# Point mutations in a minibinder for a bacterial DUF1643 domain-containing protein

Target sequence: MECSAVFSQDRKYRYVLTRVWDKNKPMLVFVGLNPSIADETKDDPTIKKCIKFAQYWGYGGFYMLNLFAIVSTDPSVIYSAKDPIGKENDKMLADYSSKVDKVVCAWGNNGSYQGRSKEVLDALKNKFYIKLNTSGEPAHPLFLKGDLKLQKF

Starting minibinder, the first template: NREILRQLRIKQAWMNDNAVSLREKYAESGGADREEVFEIMKEFAKRMAILKAAVARREVKVANQ

The predicted pose of the binder on its target:
Amino acid sequence: MECSAVFSQDRKYRYVLTRVWDKNKPMLVFVGLNPSIADETKDDPTIKKCIKFAQYWGYGGFYMLNLFAIVSTDPSVIYSAKDPIGKENDKMLADYSSKVDKVVCAWGNNGSYQGRSKEVLDALKNKFYIKLNTSGEPAHPLFLKGDLKLQKF
Amino acid sequence: NREILRQLRIKQAWMNDNAVSLREKYAESGGADREEVFEIMKEFAKRMAILKAAVARREVKVANQ
């Protein structure tokens, strides 16, 4: 499995995480809330779940991007940081979403912070979700059943 | 401080709701799926502890305003 990541120069932001297990199959984009400190070569349970979903849907890899690119294990850092998004994040979202047929939004209820989820959804054309929460936000993938299908916004 | 606490509590509610779902999945699971659910439960417990501490720190800050 090929693994890589794109960080800001000071490594405070992770704009893209890449996983590829079959180069003969298409790539997918996931958009989450924010990166953890899980790195270029180590997968956490969320990334493992996304791999299983993407394999189930017939993809050979994915790019993981985020509403907020700031890296932290502290859940409050998004909400205390001066710039939780990162200067390059919107460019990266636009660039990577143009490379794939489906962008899977999966950032959970906190995505509405600062109106960020609406801002990103308005910019995306090929947007999908696995499940919608009662709030209307796309659900985080970690606890979802593995046999769910993608649905279009 | 109050907005930060509100956001942390949104995440905490999501974690609490999924704690119930995980226990149900574990009780219903057998064979191959049980180990996967258990690994998710271990990561969940670790993240819940971190979140609980973050909420508590912000509750103190809000109370001192």
């Amino acid at each position: 499995m090929e693994c890589s990541a794109v960080f800001s120069q000071d490594r405070k932001y992770r704009y893209v995480l890449t996983r590829v297990w079959d180069k003969n199959k298409p790539m997918l984009v996931f958009v989450g809330l924010n990166p953890s400190i899980a790195d270029e070569t180590k997968d956490d349970p969320t990334i493992k779940k996304c791999i299983k979903f993407a394999q189930y849907w017939g993809y050979g890899g994915f790019y993981m991007l985020n509403l907020f690119a700031i890296v932290s294990t502290d859940p409050s850092v998004i909400y205390s940081a001066k710039d939780p998004i990162g200067k390059e994040n919107d460019k990266m979202l636009a660039d990577y979403s143009s490379k794939v047929d489906k962008v899977v939004c999966a950032w959970g209820n906190n995505g509405s912070y600062q109106g960020r989820s609406k801002e990103v959804l308005d910019a995306l054309k090929n947007k999908f979700y696995i499940k919608l929460n009662t709030s209307g936000e796309p659900a985080h993938p970690l606890f979802l059943k593995g046999d769910l299908k993608l649905q279009k916004f | 401080n109050r907005e930060i606490l509100r956001q942390l509590r949104i995440k905490q509610a999501w974690m609490n709701d999924n704690a119930v779902s995980l226990r149900e999945k574990y009780a219903e699971s057998g064979g191959a799926d049980r180990e996967e659910v258990f690994e998710i439960m271990k990561e969940f417990a670790k993240r819940m502890a971190i979140l609980k501490a973050a909420v508590a720190r912000r509750e103190v800050k809000v109370a001192n305003q």

All structures and binding effects here come from computed models of the complex, not from measurements.

## I40F

Problem: What happens when Ile40, in the binder's second helix, becomes phenylalanine?

Solution: I40F comes out far behind in the prediction. Ile40 rests against the target's Leu142 and Phe143, a natural match of hydrophobic side chains. Phenylalanine is hydrophobic too, but the variant cannot be placed reliably on the target, so the cause of the drop is unclear. The template keeps Ile40.

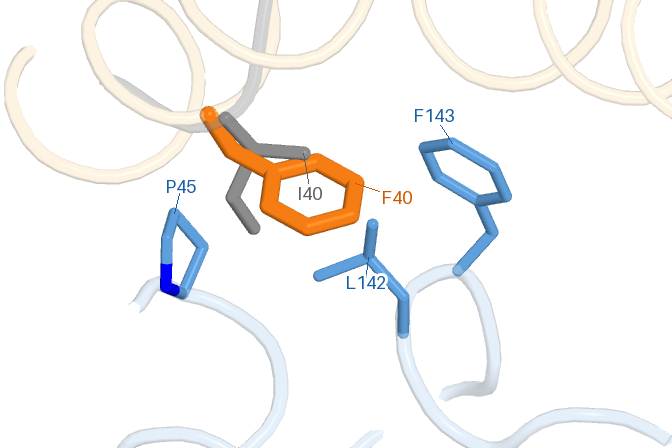
I40F laid onto the template's pose near Pro45, Leu142 and Phe143, with the old side chain gray, the new one orange and these target residues blue. Each close-up shows one of several predicted models, with close polar atoms joined by dashes; the text goes by what most predictions agree on, which may be fewer bonds.

## R57G

Problem: How does the binder fare with glycine in place of Arg57, late in helix 2?

Solution: R57G is expected to be a much weaker binder, and Arg57 stays. The arginine only grazes the target's Asp74, hardly enough to explain why the variant has no dependable binding position. Glycine may destabilize the helix, or the lost positive charge may matter at a distance.

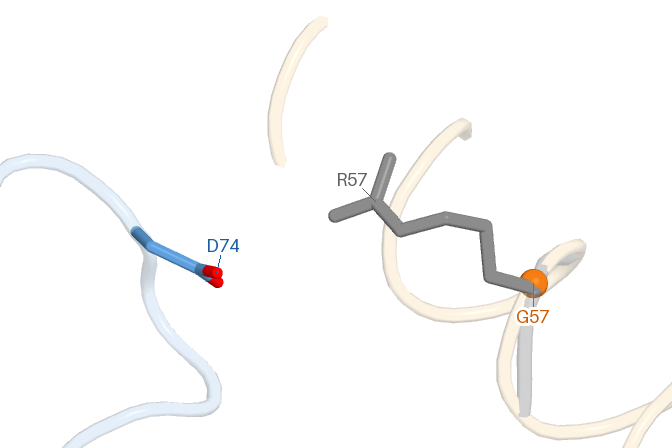
R57G overlaid on the template's pose beside the target's Asp74.

## K11I

Problem: What does isoleucine do in place of Lys11, in the binder's first helix?

Solution: By the score, K11I is far inferior and is dropped. Lys11 makes only glancing contact with the target's Asn110, yet the variant finds no convincing fit. A flexible, charged side chain may suit this polar neighbor better than a branched hydrophobic one, although so light a contact cannot settle the matter.

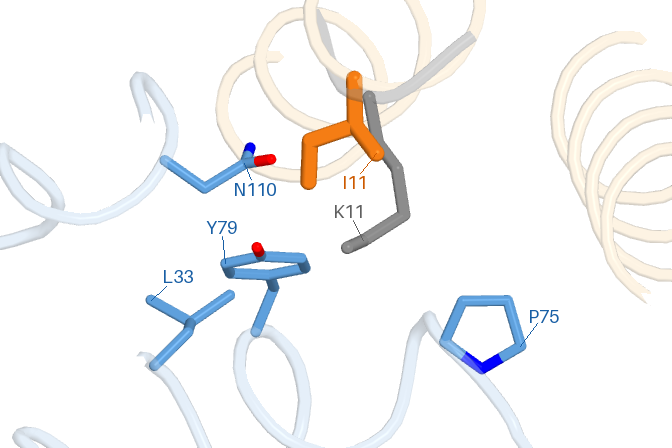
K11I superimposed on the template's pose, with target residues Leu33, Pro75, Tyr79 and Asn110.

## W14E

Problem: What follows when Trp14, midway along binder helix 1, becomes glutamate?

Solution: W14E comes out far ahead in the prediction and becomes the template. Tryptophan lies against the target's His140 and Phe143. Glutamate instead settles against the target's Gly108 and Asn109, forming hydrogen bonds to the Asn109 backbone and to Asn133. A carboxylate is a good hydrogen-bond acceptor, so it probably satisfies polar groups that the indole ring leaves unused.

Other contacts shift too. Binder Met15 now meets target Phe143, binder Lys25 meets target Lys145, and binder Arg47 hydrogen-bonds to target Thr46. Meanwhile, the binder's Leu8, Ile10 and Ile40 lose touch with the target's Tyr79, Asn110 and Leu142, respectively.

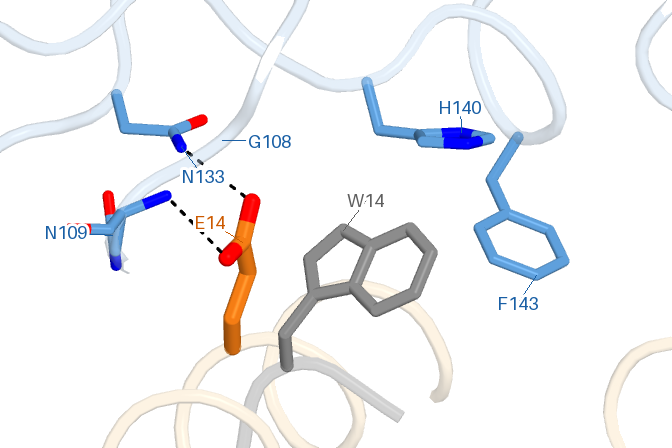
W14E with target residues Gly108, Asn109, Asn133, His140 and Phe143.

## R47T

Problem: How does threonine compare with arginine at position 47 of binder helix 2?

Solution: R47T is expected to bind much more weakly, so Arg47 remains. The arginine hydrogen-bonds to the target's Thr46 and leans on its Leu142, while the variant's placement is uncertain. Threonine can also form hydrogen bonds, but it is probably too short to reach these partners.

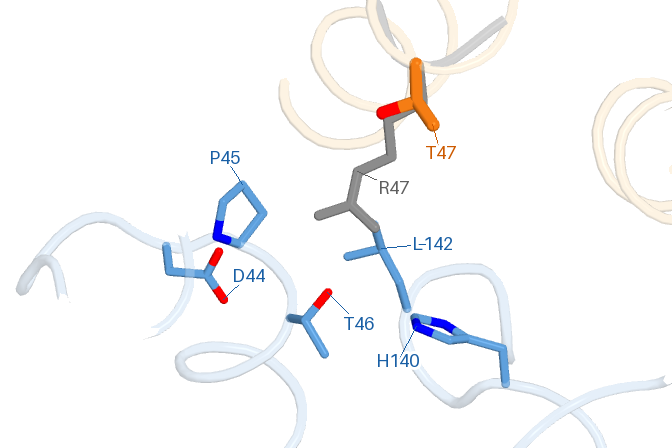
R47T laid onto the template's pose, with target residues Asp44, Pro45, Thr46, His140 and Leu142.

## E14P

Problem: What is the effect of proline in place of the binder's Glu14?

Solution: E14P falls far behind in the prediction and is set aside. No reliable complex emerges. Proline cannot reproduce glutamate's hydrogen bonds to the target's Asn109 and Asn133, and because it lacks a backbone NH, it may also distort helix 1.

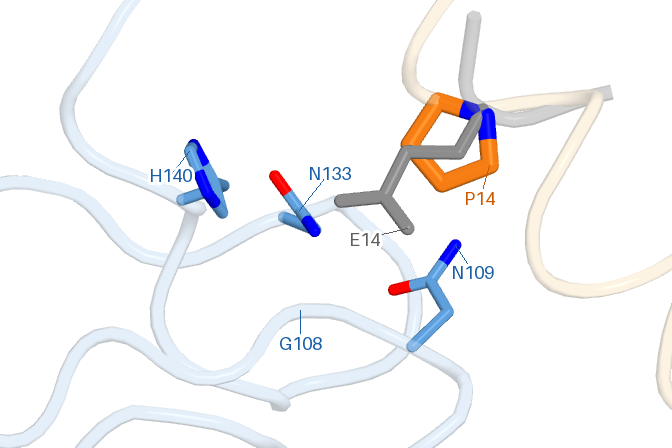
E14P overlaid on the template's pose, with target residues Gly108, Asn109, Asn133 and His140.

## F44L

Problem: What happens when Phe44, in binder helix 2, becomes leucine?

Solution: F44L is expected to be a stronger binder and is carried forward alongside W14E. Both side chains sit against the target's Phe143. Elsewhere, binder Lys11 gains contact with target Asn110, and binder Met15 leaves Phe143. The smaller leucine may let the helices seat more comfortably while preserving the hydrophobic contact.

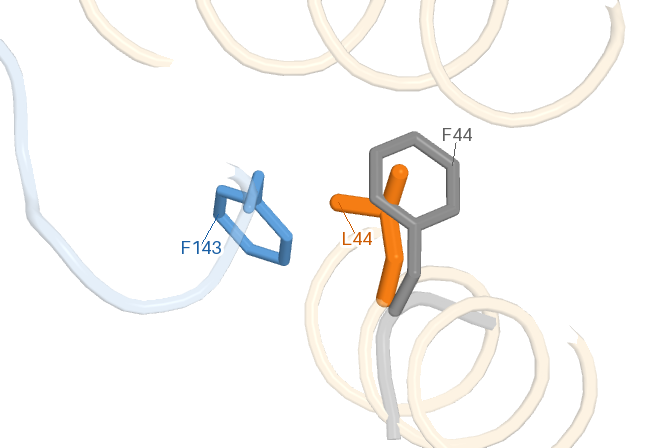
F44L beside the target's Phe143.

## L51G

Problem: How does the binder respond when Leu51, in helix 2, becomes glycine?

Solution: L51G is inferior by the score, and the template keeps leucine. Leu51 only brushes the target's Pro75, but glycine makes no lasting contact at all, and binder Lys11 also loses target Asn110. Since leucine favors helices and glycine loosens them, the cost may lie partly in the binder's own structure.

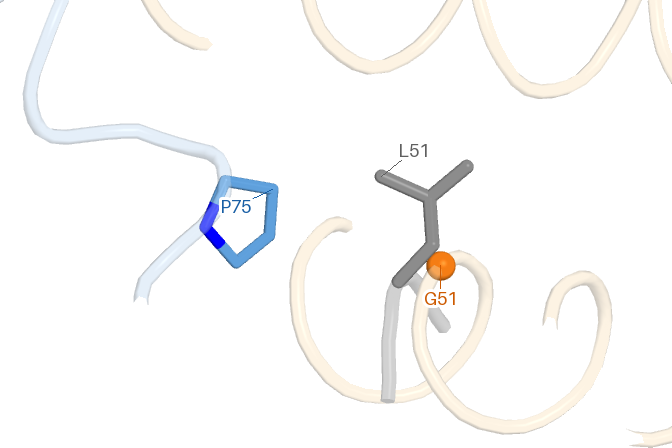
L51G beside the target's Pro75.

## E14L

Problem: What does leucine do in place of the binder's Glu14?

Solution: The prediction puts E14L far behind, so glutamate stays. The variant has no trustworthy position on the target. Leucine is comfortable in a helix and similar in size to glutamate, which points to the missing hydrogen bonds with the target's Asn109 and Asn133 as the likely cause.

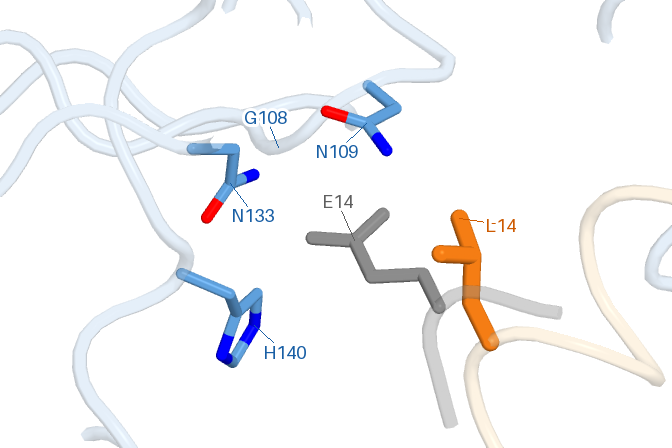
E14L with target residues Gly108, Asn109, Asn133 and His140.

## I40Y

Problem: How does tyrosine fare in place of the binder's Ile40?

Solution: I40Y comes out about level in the prediction and is not adopted. In this template Ile40 touches the target's Phe143. Tyrosine reaches target Leu142 as well, as does binder Arg47, without a clear benefit.

An aromatic ring can therefore fit here. I40F was made before W14E/F44L, so the contrast could reflect either the changed template or tyrosine's hydroxyl group.

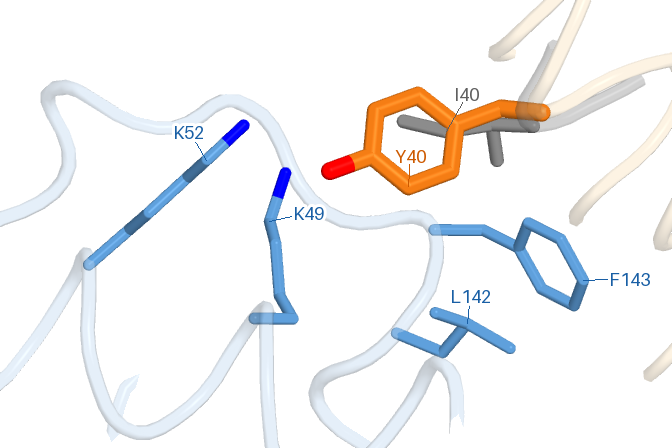
I40Y with target residues Lys49, Lys52, Leu142 and Phe143.

## R58Y

Problem: What changes when Arg58, toward the end of binder helix 2, becomes tyrosine?

Solution: R58Y is expected to bind about as well as the template, which stays as it is. Arginine skims the target's Ser76, whereas tyrosine rests against it. Binder Leu51 also settles onto target Pro75, and binder Arg57 forms a salt bridge with target Asp74. These additions may be too peripheral to matter much.

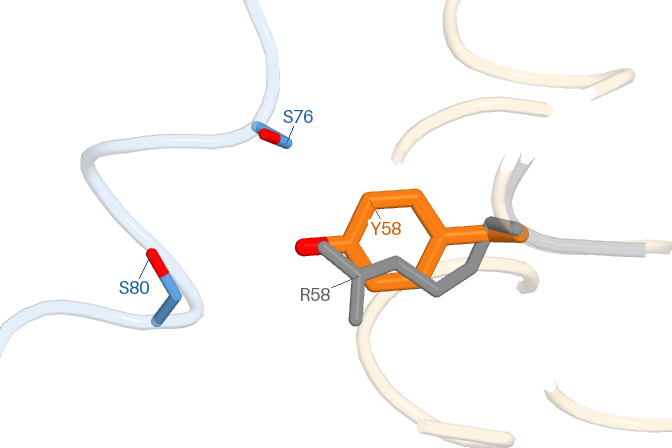
R58Y with the target's Ser76 and Ser80.

## E3F

Problem: What is the effect of phenylalanine in place of Glu3, at the start of binder helix 1?

Solution: E3F comes out behind in the prediction, and Glu3 is retained. Glutamate hardly reaches the target's Tyr113, while phenylalanine lies against it, and binder Leu51 gains contact with target Pro75. These contacts do not explain the decline. One possibility is the loss of a negative charge, which generally stabilizes the start of a helix.

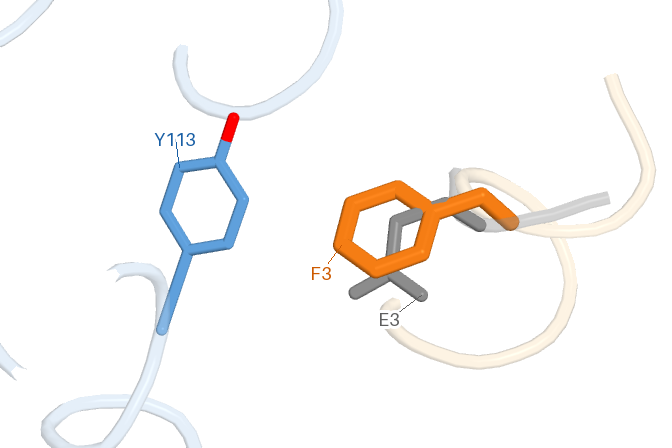
E3F beside the target's Tyr113.

## K25Q

Problem: How does glutamine compare with Lys25, late in binder helix 1?

Solution: K25Q is superior by the score and joins W14E/F44L in the template. Lys25 lies against the target's Lys145, bringing like charges together. Glutamine keeps that contact and hydrogen-bonds to the backbone of target Phe143, as lysine does in the starting design. Binder Glu28 also gains a salt bridge to Lys145, and binder Ile40 regains target Leu142. A neutral amide plausibly removes repulsion while still serving as a hydrogen-bond donor.

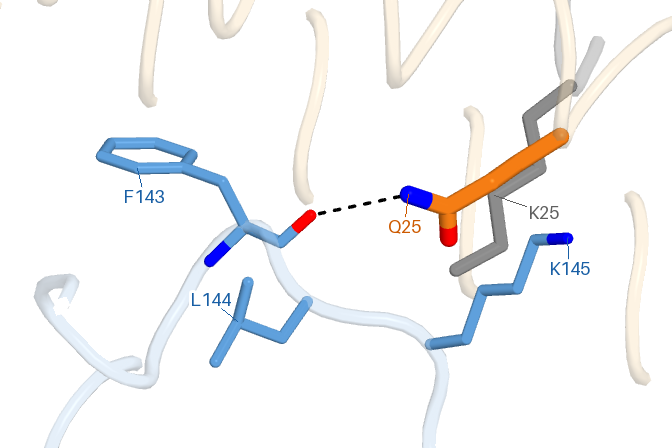
K25Q with target residues Phe143, Leu144 and Lys145.

## Q7W

Problem: What happens when Gln7, in binder helix 1, becomes tryptophan?

Solution: By the score, Q7W is roughly a tie, and Gln7 stays. Both residues contact the target's Tyr79 and Tyr113 and hydrogen-bond through their backbone to its Asn110. Tryptophan trades glutamine's side-chain hydrogen bond to Asn110 for packing against target Asn110 and Ser112, while binder Ile10 loses target Asn109. The gains and losses appear to cancel.

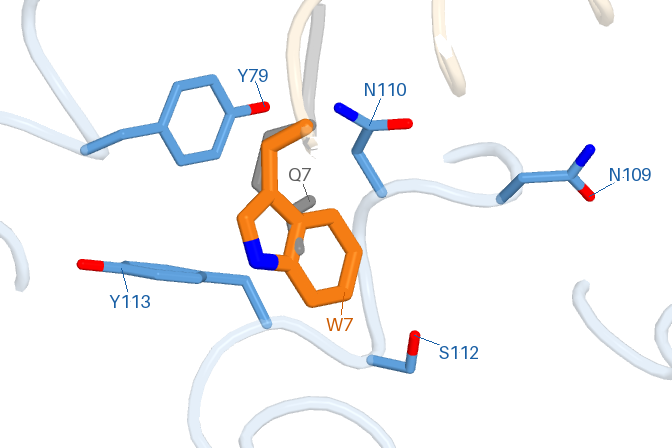
Q7W with target residues Tyr79, Asn109, Asn110, Ser112 and Tyr113.

## E14K

Problem: What follows when the binder's Glu14 becomes lysine?

Solution: E14K is expected to be a far weaker binder and is discarded. The variant adopts no well-defined arrangement with the target. Lysine reverses the charge and offers a hydrogen-bond donor where the target's Asn109 backbone and Asn133 seem to want an acceptor. The side chains of tryptophan, proline and leucine lack such an acceptor too.

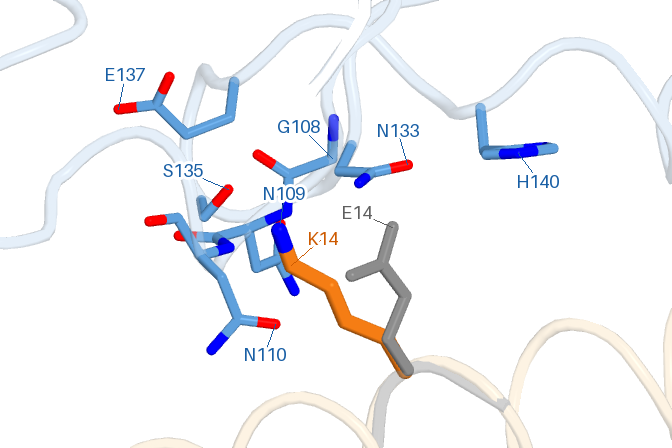
E14K laid onto the template's pose, with target residues including Gly108, Asn109, Asn133, Glu137 and His140.

## N18S

Problem: How does serine fare in place of Asn18, in binder helix 1?

Solution: N18S leaves predicted binding essentially unchanged, so the template keeps asparagine. Both side chains touch the target's Phe143, suggesting that this contact does not depend on the amide group.

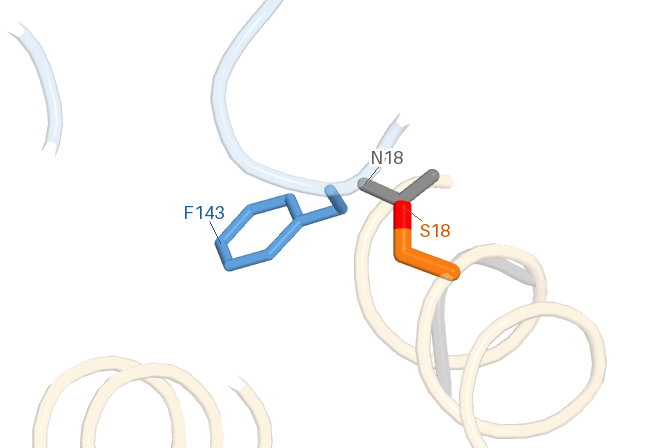
N18S beside the target's Phe143.

## N18D

Problem: What does aspartate do in place of the binder's Asn18?

Solution: N18D runs about even with the template in the prediction and is not kept. Aspartate has nearly the same shape as asparagine and still touches the target's Phe143. Binder Lys11 loses target Asn110, and binder Glu28 loses its salt bridge to target Lys145, which suggests that neither interaction is essential.

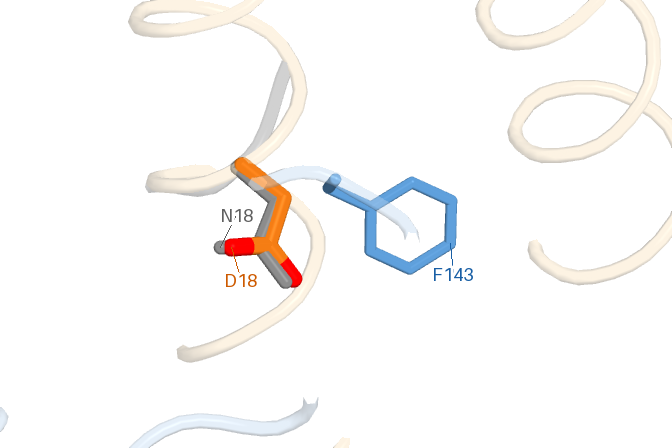
N18D beside the target's Phe143.

## W14E/F44L/K25Q

The best design of the series carries W14E/F44L/K25Q. It has a confidently modelled interface and is expected to be a much stronger binder than the starting design.

Final sequence: NREILRQLRIKQAEMNDNAVSLREQYAESGGADREEVFEIMKELAKRMAILKAAVARREVKVANQ

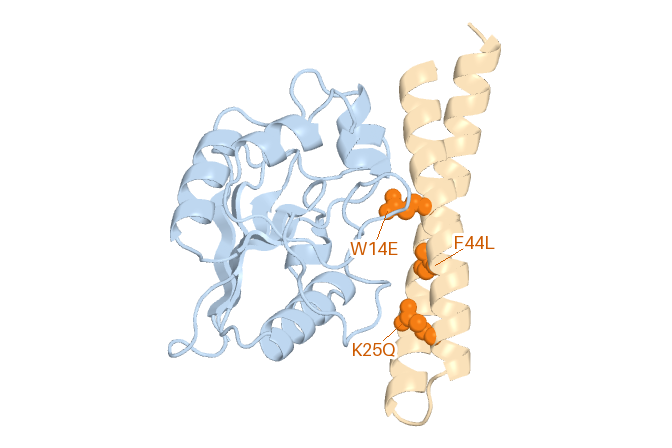
The whole final complex, with the target pale blue, the binder pale orange and the W14E/F44L/K25Q side chains as orange spheres.

## What this target wants from a binder

Above all, the predictions favor glutamate at binder position 14, where it hydrogen-bonds to the target's Asn109 backbone and Asn133. Nearby, binder Gln7 bonds to target Asn110 and lies against target Tyr79 and Tyr113, though tryptophan serves about equally well.

Around the target's Phe143, they favor hydrophobic side chains: the binder's Leu22, Ile40 and Leu44, with leucine preferred to phenylalanine at 44. Binder position 18 accepts asparagine, serine or aspartate. At position 25, beside the target's Lys145, neutral glutamine is preferred to lysine.

Along helix 2, the predictions favor keeping the long Arg47, which reaches target Thr46. The final model also pairs binder Glu36 with target Lys52 and covers target Pro75 with the binder's Leu8, Ile50 and Ala54, although no variant tests those positions.

The predictions argue against tryptophan, proline, leucine or lysine at binder position 14, threonine at 47, glycine at 51 or 57, and phenylalanine at 3. Isoleucine at 11 and phenylalanine at 40 also fare poorly, at least in the starting design. Extra aromatic contact brings no predicted gain in this series, whereas each retained mutation fits a smaller side chain to its surroundings.